Redesigning a minibinder against acylphosphatase

The target was an acylphosphatase from Hyphomicrobiales.

Target sequence: MSVDLFAFHVRITGKVQGVSYRAWTRDEAVQLGLTGWVRNEGDGSVSALIVGTSKSTSAMLERLWDGPSGSKVRAVDPQAIILDRALDGFVIADTV

Starting minibinder: NEEEEEEFKRRKYHTRWAELENGSSFMALLNSDGKAMFFFAGKQIRSSIPVKSARELLEKAVEVLREYLKEKGIEQEVTPEMFNYSELQ

Every structure and binding verdict here comes from computation, not from experiment.

Round 1 tried T15->V on the binder's first strand. The threonine lay against target S58 and hydrogen bonded to target E62 through both its side chain and its backbone. The variant showed essentially unchanged predicted binding, so the starting design remained the baseline, the best design so far on which the next substitution was made. Valine kept the backbone bond and reached target L61, but had no hydroxyl to offer E62. Elsewhere, binder W17 gained a hydrogen bond to target S58, binder S86 met target A59, and binder S32 left target W65. The gains and losses may have cancelled.

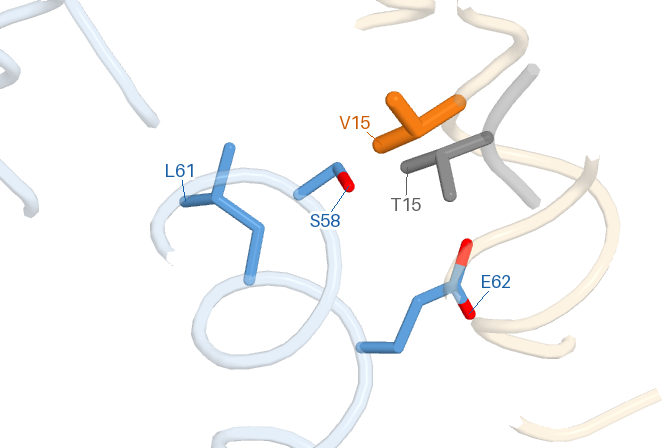
T15->V near target S58, L61 and E62, with the old side chain in gray, the new one in orange and target residues in blue. These views use one predicted model apiece and draw its polar contacts as dashes; the text counts only contacts that most of the models share.

Round 2 made N31->M on the second strand, where the asparagine only grazed target V76, D77 and P78. For predicted binding, this was inconsequential, and it was not kept. Methionine found no lasting contact with the target, which suggests that the longer, greasier side chain had nothing to settle into.

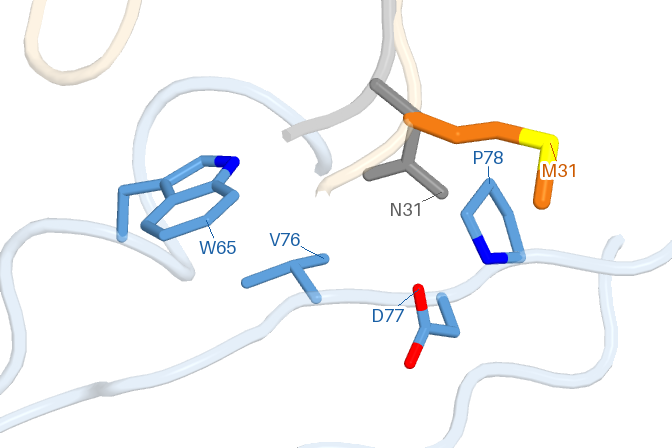
N31->M beside target W65, V76, D77 and P78.

Round 3 tested A41->V at a binder loop position that brushed target D4 and F6. I'd call it neutral for predicted binding, and the baseline stood. The variant could not be placed on the target with confidence, so what the extra methyl groups did is unclear.

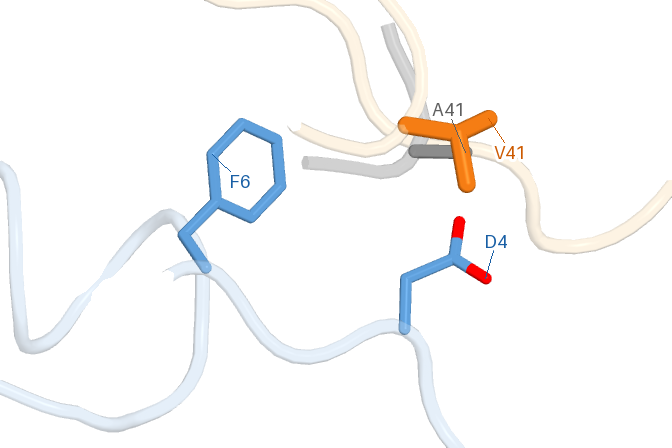
A41->V with target D4 and F6.

Round 4 brought L29->K to the second strand, where the leucine rested on target L61 and P78. The variant lost predicted affinity and was dropped. No reliable bound structure emerged, but a plausible reason is that lysine put a charge against two nonpolar side chains, which cannot compensate it for the water it must shed.

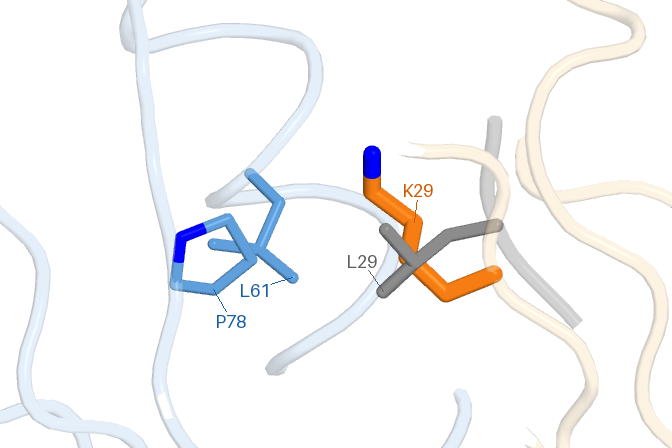
L29->K next to target L61 and P78.

Round 5 tried S25->V on the same strand. The serine touched target F6, and its backbone hydrogen bonded to target D4. The variant showed reduced binding in the prediction, so serine stayed. With the bound arrangement uncertain, I can only infer that this spot suits a small polar residue better than a branched, nonpolar one.

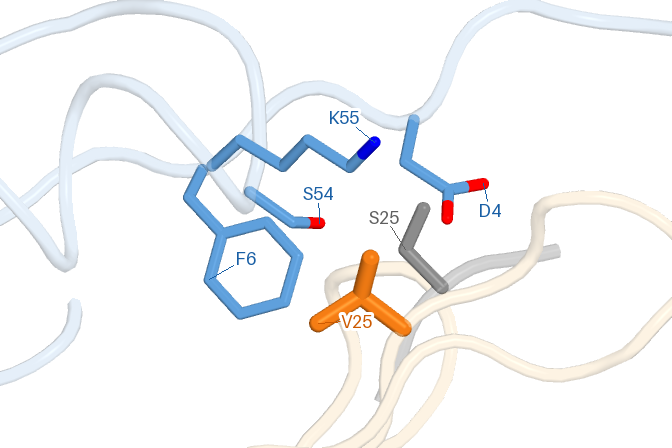
S25->V among target D4, F6, S54 and K55.

Round 6 returned to the binder asparagine that skimmed target V76, D77 and P78, this time with N31->T. For computed binding, the substitution made little difference and was set aside. Threonine made only glancing contact with target P78, and binder S86 stopped resting on target E62. Since neither methionine nor threonine mattered much, the position probably contributes little.

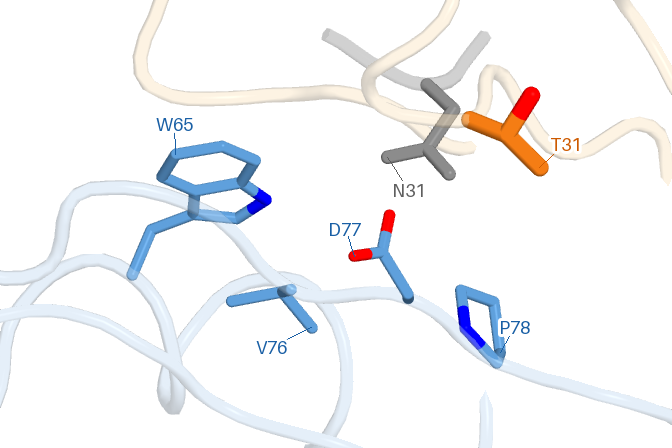
N31->T alongside target W65, V76, D77 and P78.

Round 7 made S25->F, replacing the serine that met target D4 and F6 with an aromatic residue. I'd call this one a loser for predicted binding, and it was discarded. A ring might in principle pair with target F6, but the modelling gave no dependable complex. Phenylalanine may simply have been too large to fit while the backbone stayed close to target D4.

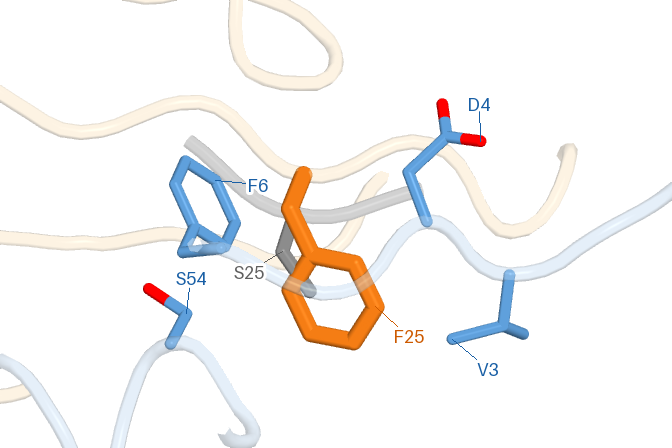
S25->F with target V3, D4, F6 and S54.

Round 8 moved to the third strand with F39->L. The phenylalanine sat on a nonpolar patch formed by target F6, F8 and A80. The variant gained a great deal of predicted affinity and became the baseline. Leucine touched the same target residues, while binder S32 lost its contact with target W65, so the contacts alone don't explain the gain. Perhaps a smaller, more flexible side chain fitted against the target's rings more easily than another rigid ring did.

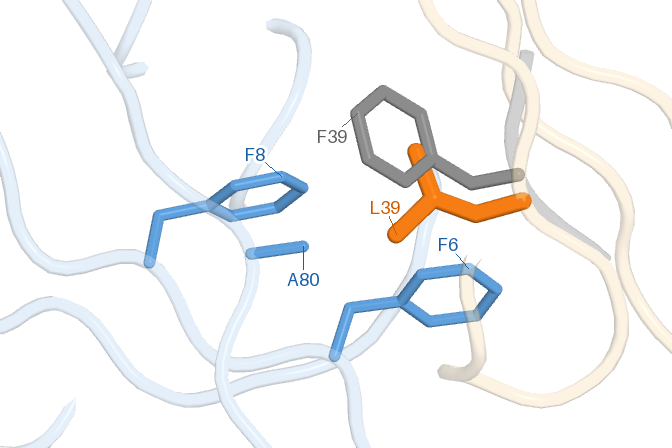
F39->L against target F6, F8 and A80.

Round 9, now with L39 in the binder, tested S25->P. The serine still lay against target F6 with its backbone bonded to target D4. The variant showed sharply reduced predicted binding and was rejected. Its placement on the target was unresolved. Proline lacks a backbone amide hydrogen and fits poorly in most strands, so it may have disturbed both the bond to target D4 and the strand itself.

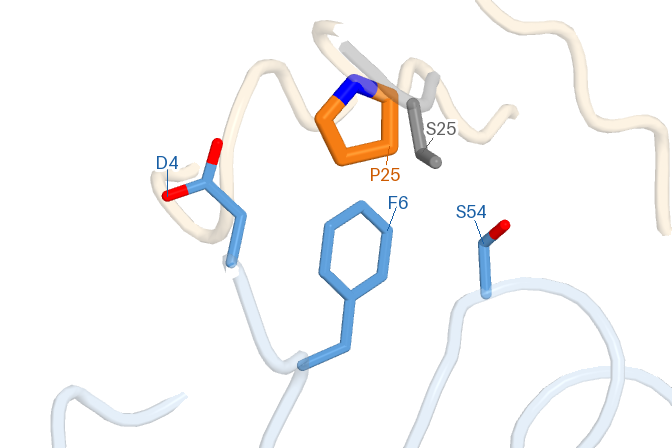
S25->P near target D4, F6 and S54.

Round 10 tried M27->Y on the second strand, where the methionine nestled among target F6, F8, S54 and S58. For modelled binding, this was very harmful, and methionine stayed. Tyrosine still touched target F6, F8 and S58, and added hydrogen bonds to target T57 and the backbone of S58, but the binder shifted on the target. The rigid ring probably could not fit where the flexible chain had, and new hydrogen bonds did not pay for the displacement.

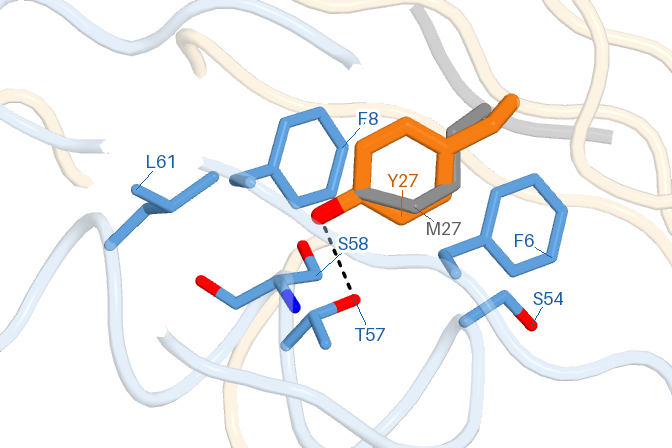
M27->Y among target F6, F8, S54, T57, S58 and L61.

Round 11 made S25->R, putting a long, positive side chain in place of the serine beside target D4 and F6. I'd call it a heavy loser for predicted binding, and the baseline held. A salt bridge to target D4 was conceivable, but no trustworthy complex appeared. Valine, phenylalanine, proline and arginine had all fared worse than serine, consistent with a tight site that needs a small residue and an undisturbed backbone.

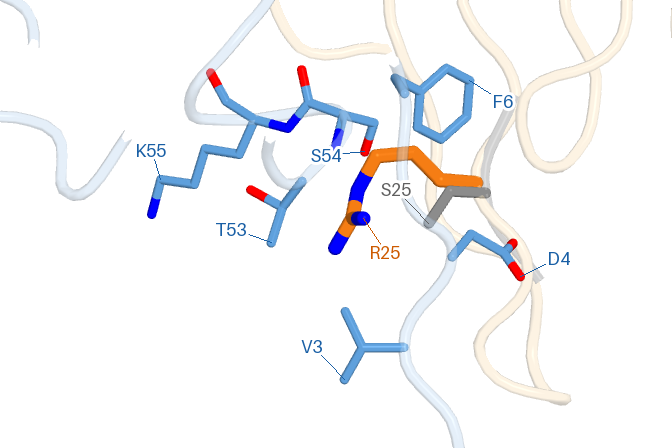
S25->R, laid onto the baseline's pose, with target V3, D4, F6, T53, S54 and K55.

Round 12 applied T15->V to the baseline carrying L39. Here the threonine touched and hydrogen bonded to target S58, and its backbone bonded to target E62. The variant gained predicted affinity and became the new baseline. Valine lay against target S58 and E62 without either hydrogen bond, so the contacts offer no obvious explanation. The same substitution had been neutral in round 1. F39->L may have subtly changed how the binder sat, making the hydroxyl easier to give up, and a neutral substitution can be worth retesting once its surroundings change.

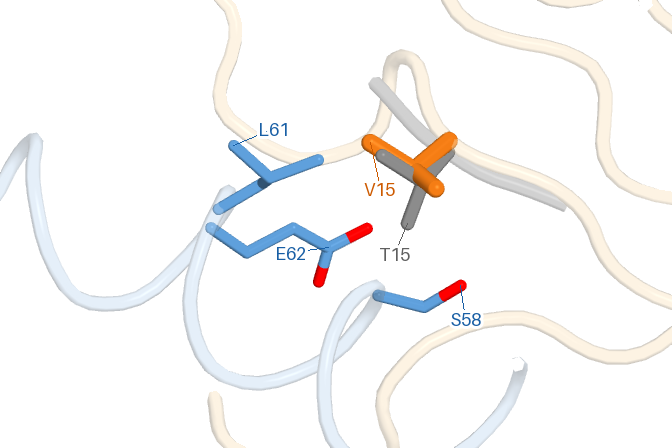
T15->V beside target S58, L61 and E62.

Round 13 tested A41->N, at the loop alanine that lightly touched target D4, L5 and F6. The variant showed much weaker computed binding and was not kept. Asparagine still grazed target L5 and F6, but binder S25 lost its backbone bond to target D4, and binder W17 parted from target S54. Binder H14 gained contact with target W65. The larger polar group may have nudged this edge of the interface apart, at a cost to its neighbors.

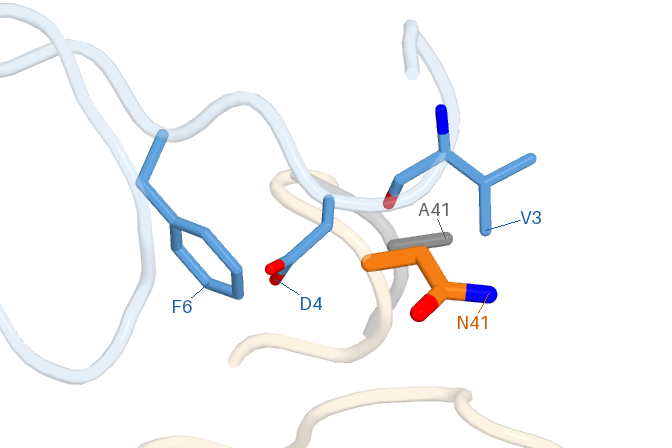
A41->N near target V3, D4 and F6.

Round 14 made L88->P near the binder's C-terminus, where the leucine had no persistent contact with the target. For predicted binding, it was inconsequential, and leucine was retained. Proline made no lasting contact either, although binder V15 picked up target L61. A loop residue this far out probably tolerates quite different side chains.

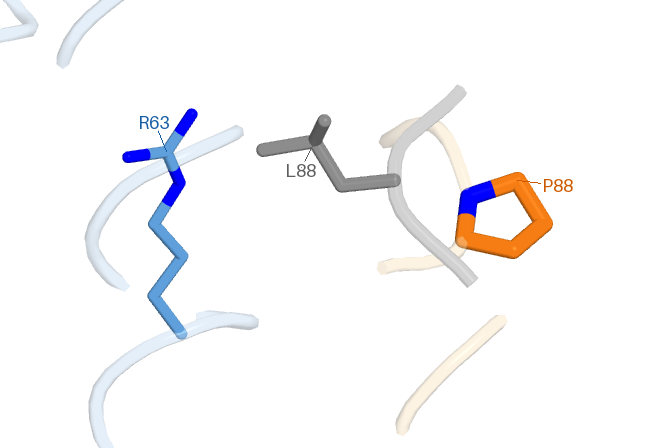
L88->P with target R63.

Round 15 tried K9->L in the binder's first helix, where the lysine only just reached target W65. I'd call it a loser by a wide margin for predicted binding, and it was dropped. No convincing bound structure was found, and so faint a contact doesn't account for so large a loss. The lysine may matter for the binder's own structure or for keeping its surface polar.

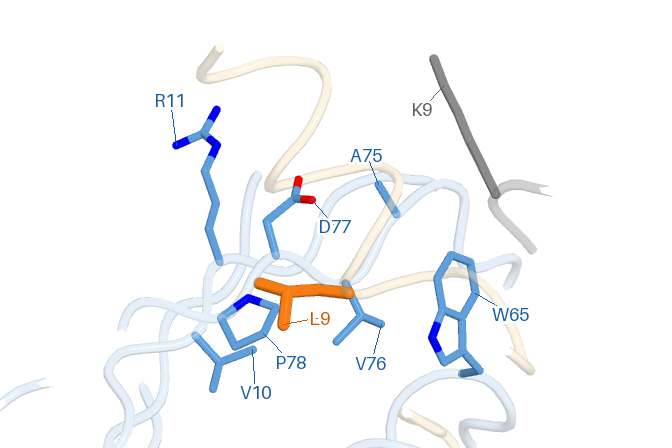
K9->L, laid onto the baseline's pose, with target V10, R11, W65 and A75 through P78.

Round 16 made S86->G in the C-terminal loop, where the serine leaned on target E62 and hydrogen bonded to it. The variant gained substantially in predicted affinity and took over as the baseline. Glycine formed a backbone-to-backbone hydrogen bond with target A59. Next door, binder E87 gained a salt bridge to target R63, and binder V15 reached target L61. With no side chain and more backbone freedom, glycine likely let the tail lie closer to the target's helix.

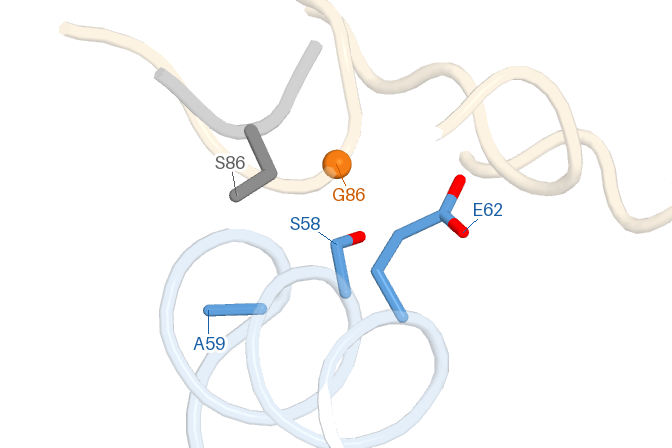
S86->G alongside target S58, A59 and E62.

Round 17 tested V78->I at a binder loop residue that had no stable contact with the target. The variant showed reduced predicted binding, so valine stayed. Isoleucine did not engage the target either, leaving the loss unexplained by contacts. Its extra carbon may have disturbed packing within the binder.

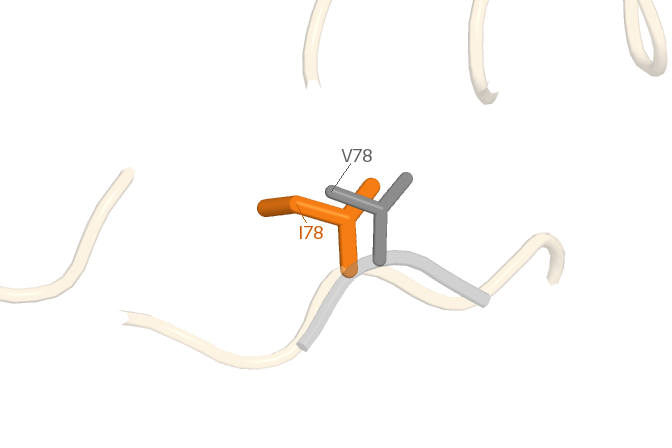
V78->I, with no target residue close enough to be drawn.

The best design overall combined F39->L/T15->V/S86->G. It was predicted to bind far better than the starting design, and its interface was modelled with confidence.

Final minibinder: NEEEEEEFKRRKYHVRWAELENGSSFMALLNSDGKAMFLFAGKQIRSSIPVKSARELLEKAVEVLREYLKEKGIEQEVTPEMFNYGELQ

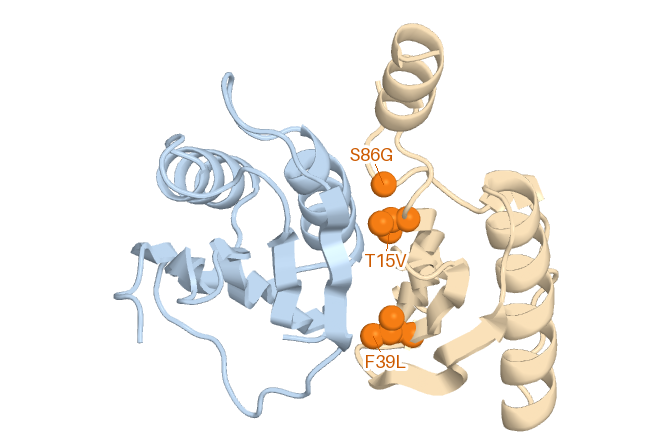
The whole final complex, with the target in pale blue, the binder in pale orange and the substitutions T15->V/F39->L/S86->G as orange spheres.

The predictions favor a binder that covers the target's nonpolar patch of F6, F8, L61, P78 and A80 with medium-sized, adaptable hydrophobic side chains. Binder M27, L29 and L39 did that job. Aromatic rings fared much worse than methionine at position 27 and leucine at 39, and a charged lysine was unfavorable at 29.

Along the target's helix, the predictions favor a mix of packing and polar contacts. With L39 present, valine suited binder position 15, against target S58, L61 and E62, while binder W17 covered target S54, K55 and S58. Glycine suited binder position 86, bonding to the backbone of target A59 while the acidic binder E87 paired with target R63. In the final model, binder K12 also formed a salt bridge with target D66, binder H14 met target E62 and W65, and binder S32 hydrogen bonded to target D77, though no substitution tested K12, H14, W17, S32 or E87.

At the edge near target D4, the predictions favor a small serine at binder position 25, which in the final model bonded to target D4 through its backbone and to target S54 through its side chain. They argue against branched or bulky residues or proline there, and against asparagine in place of binder A41. They also favor leaving binder K9 and V78 as they were, since having little contact with the target did not make a position safe to change.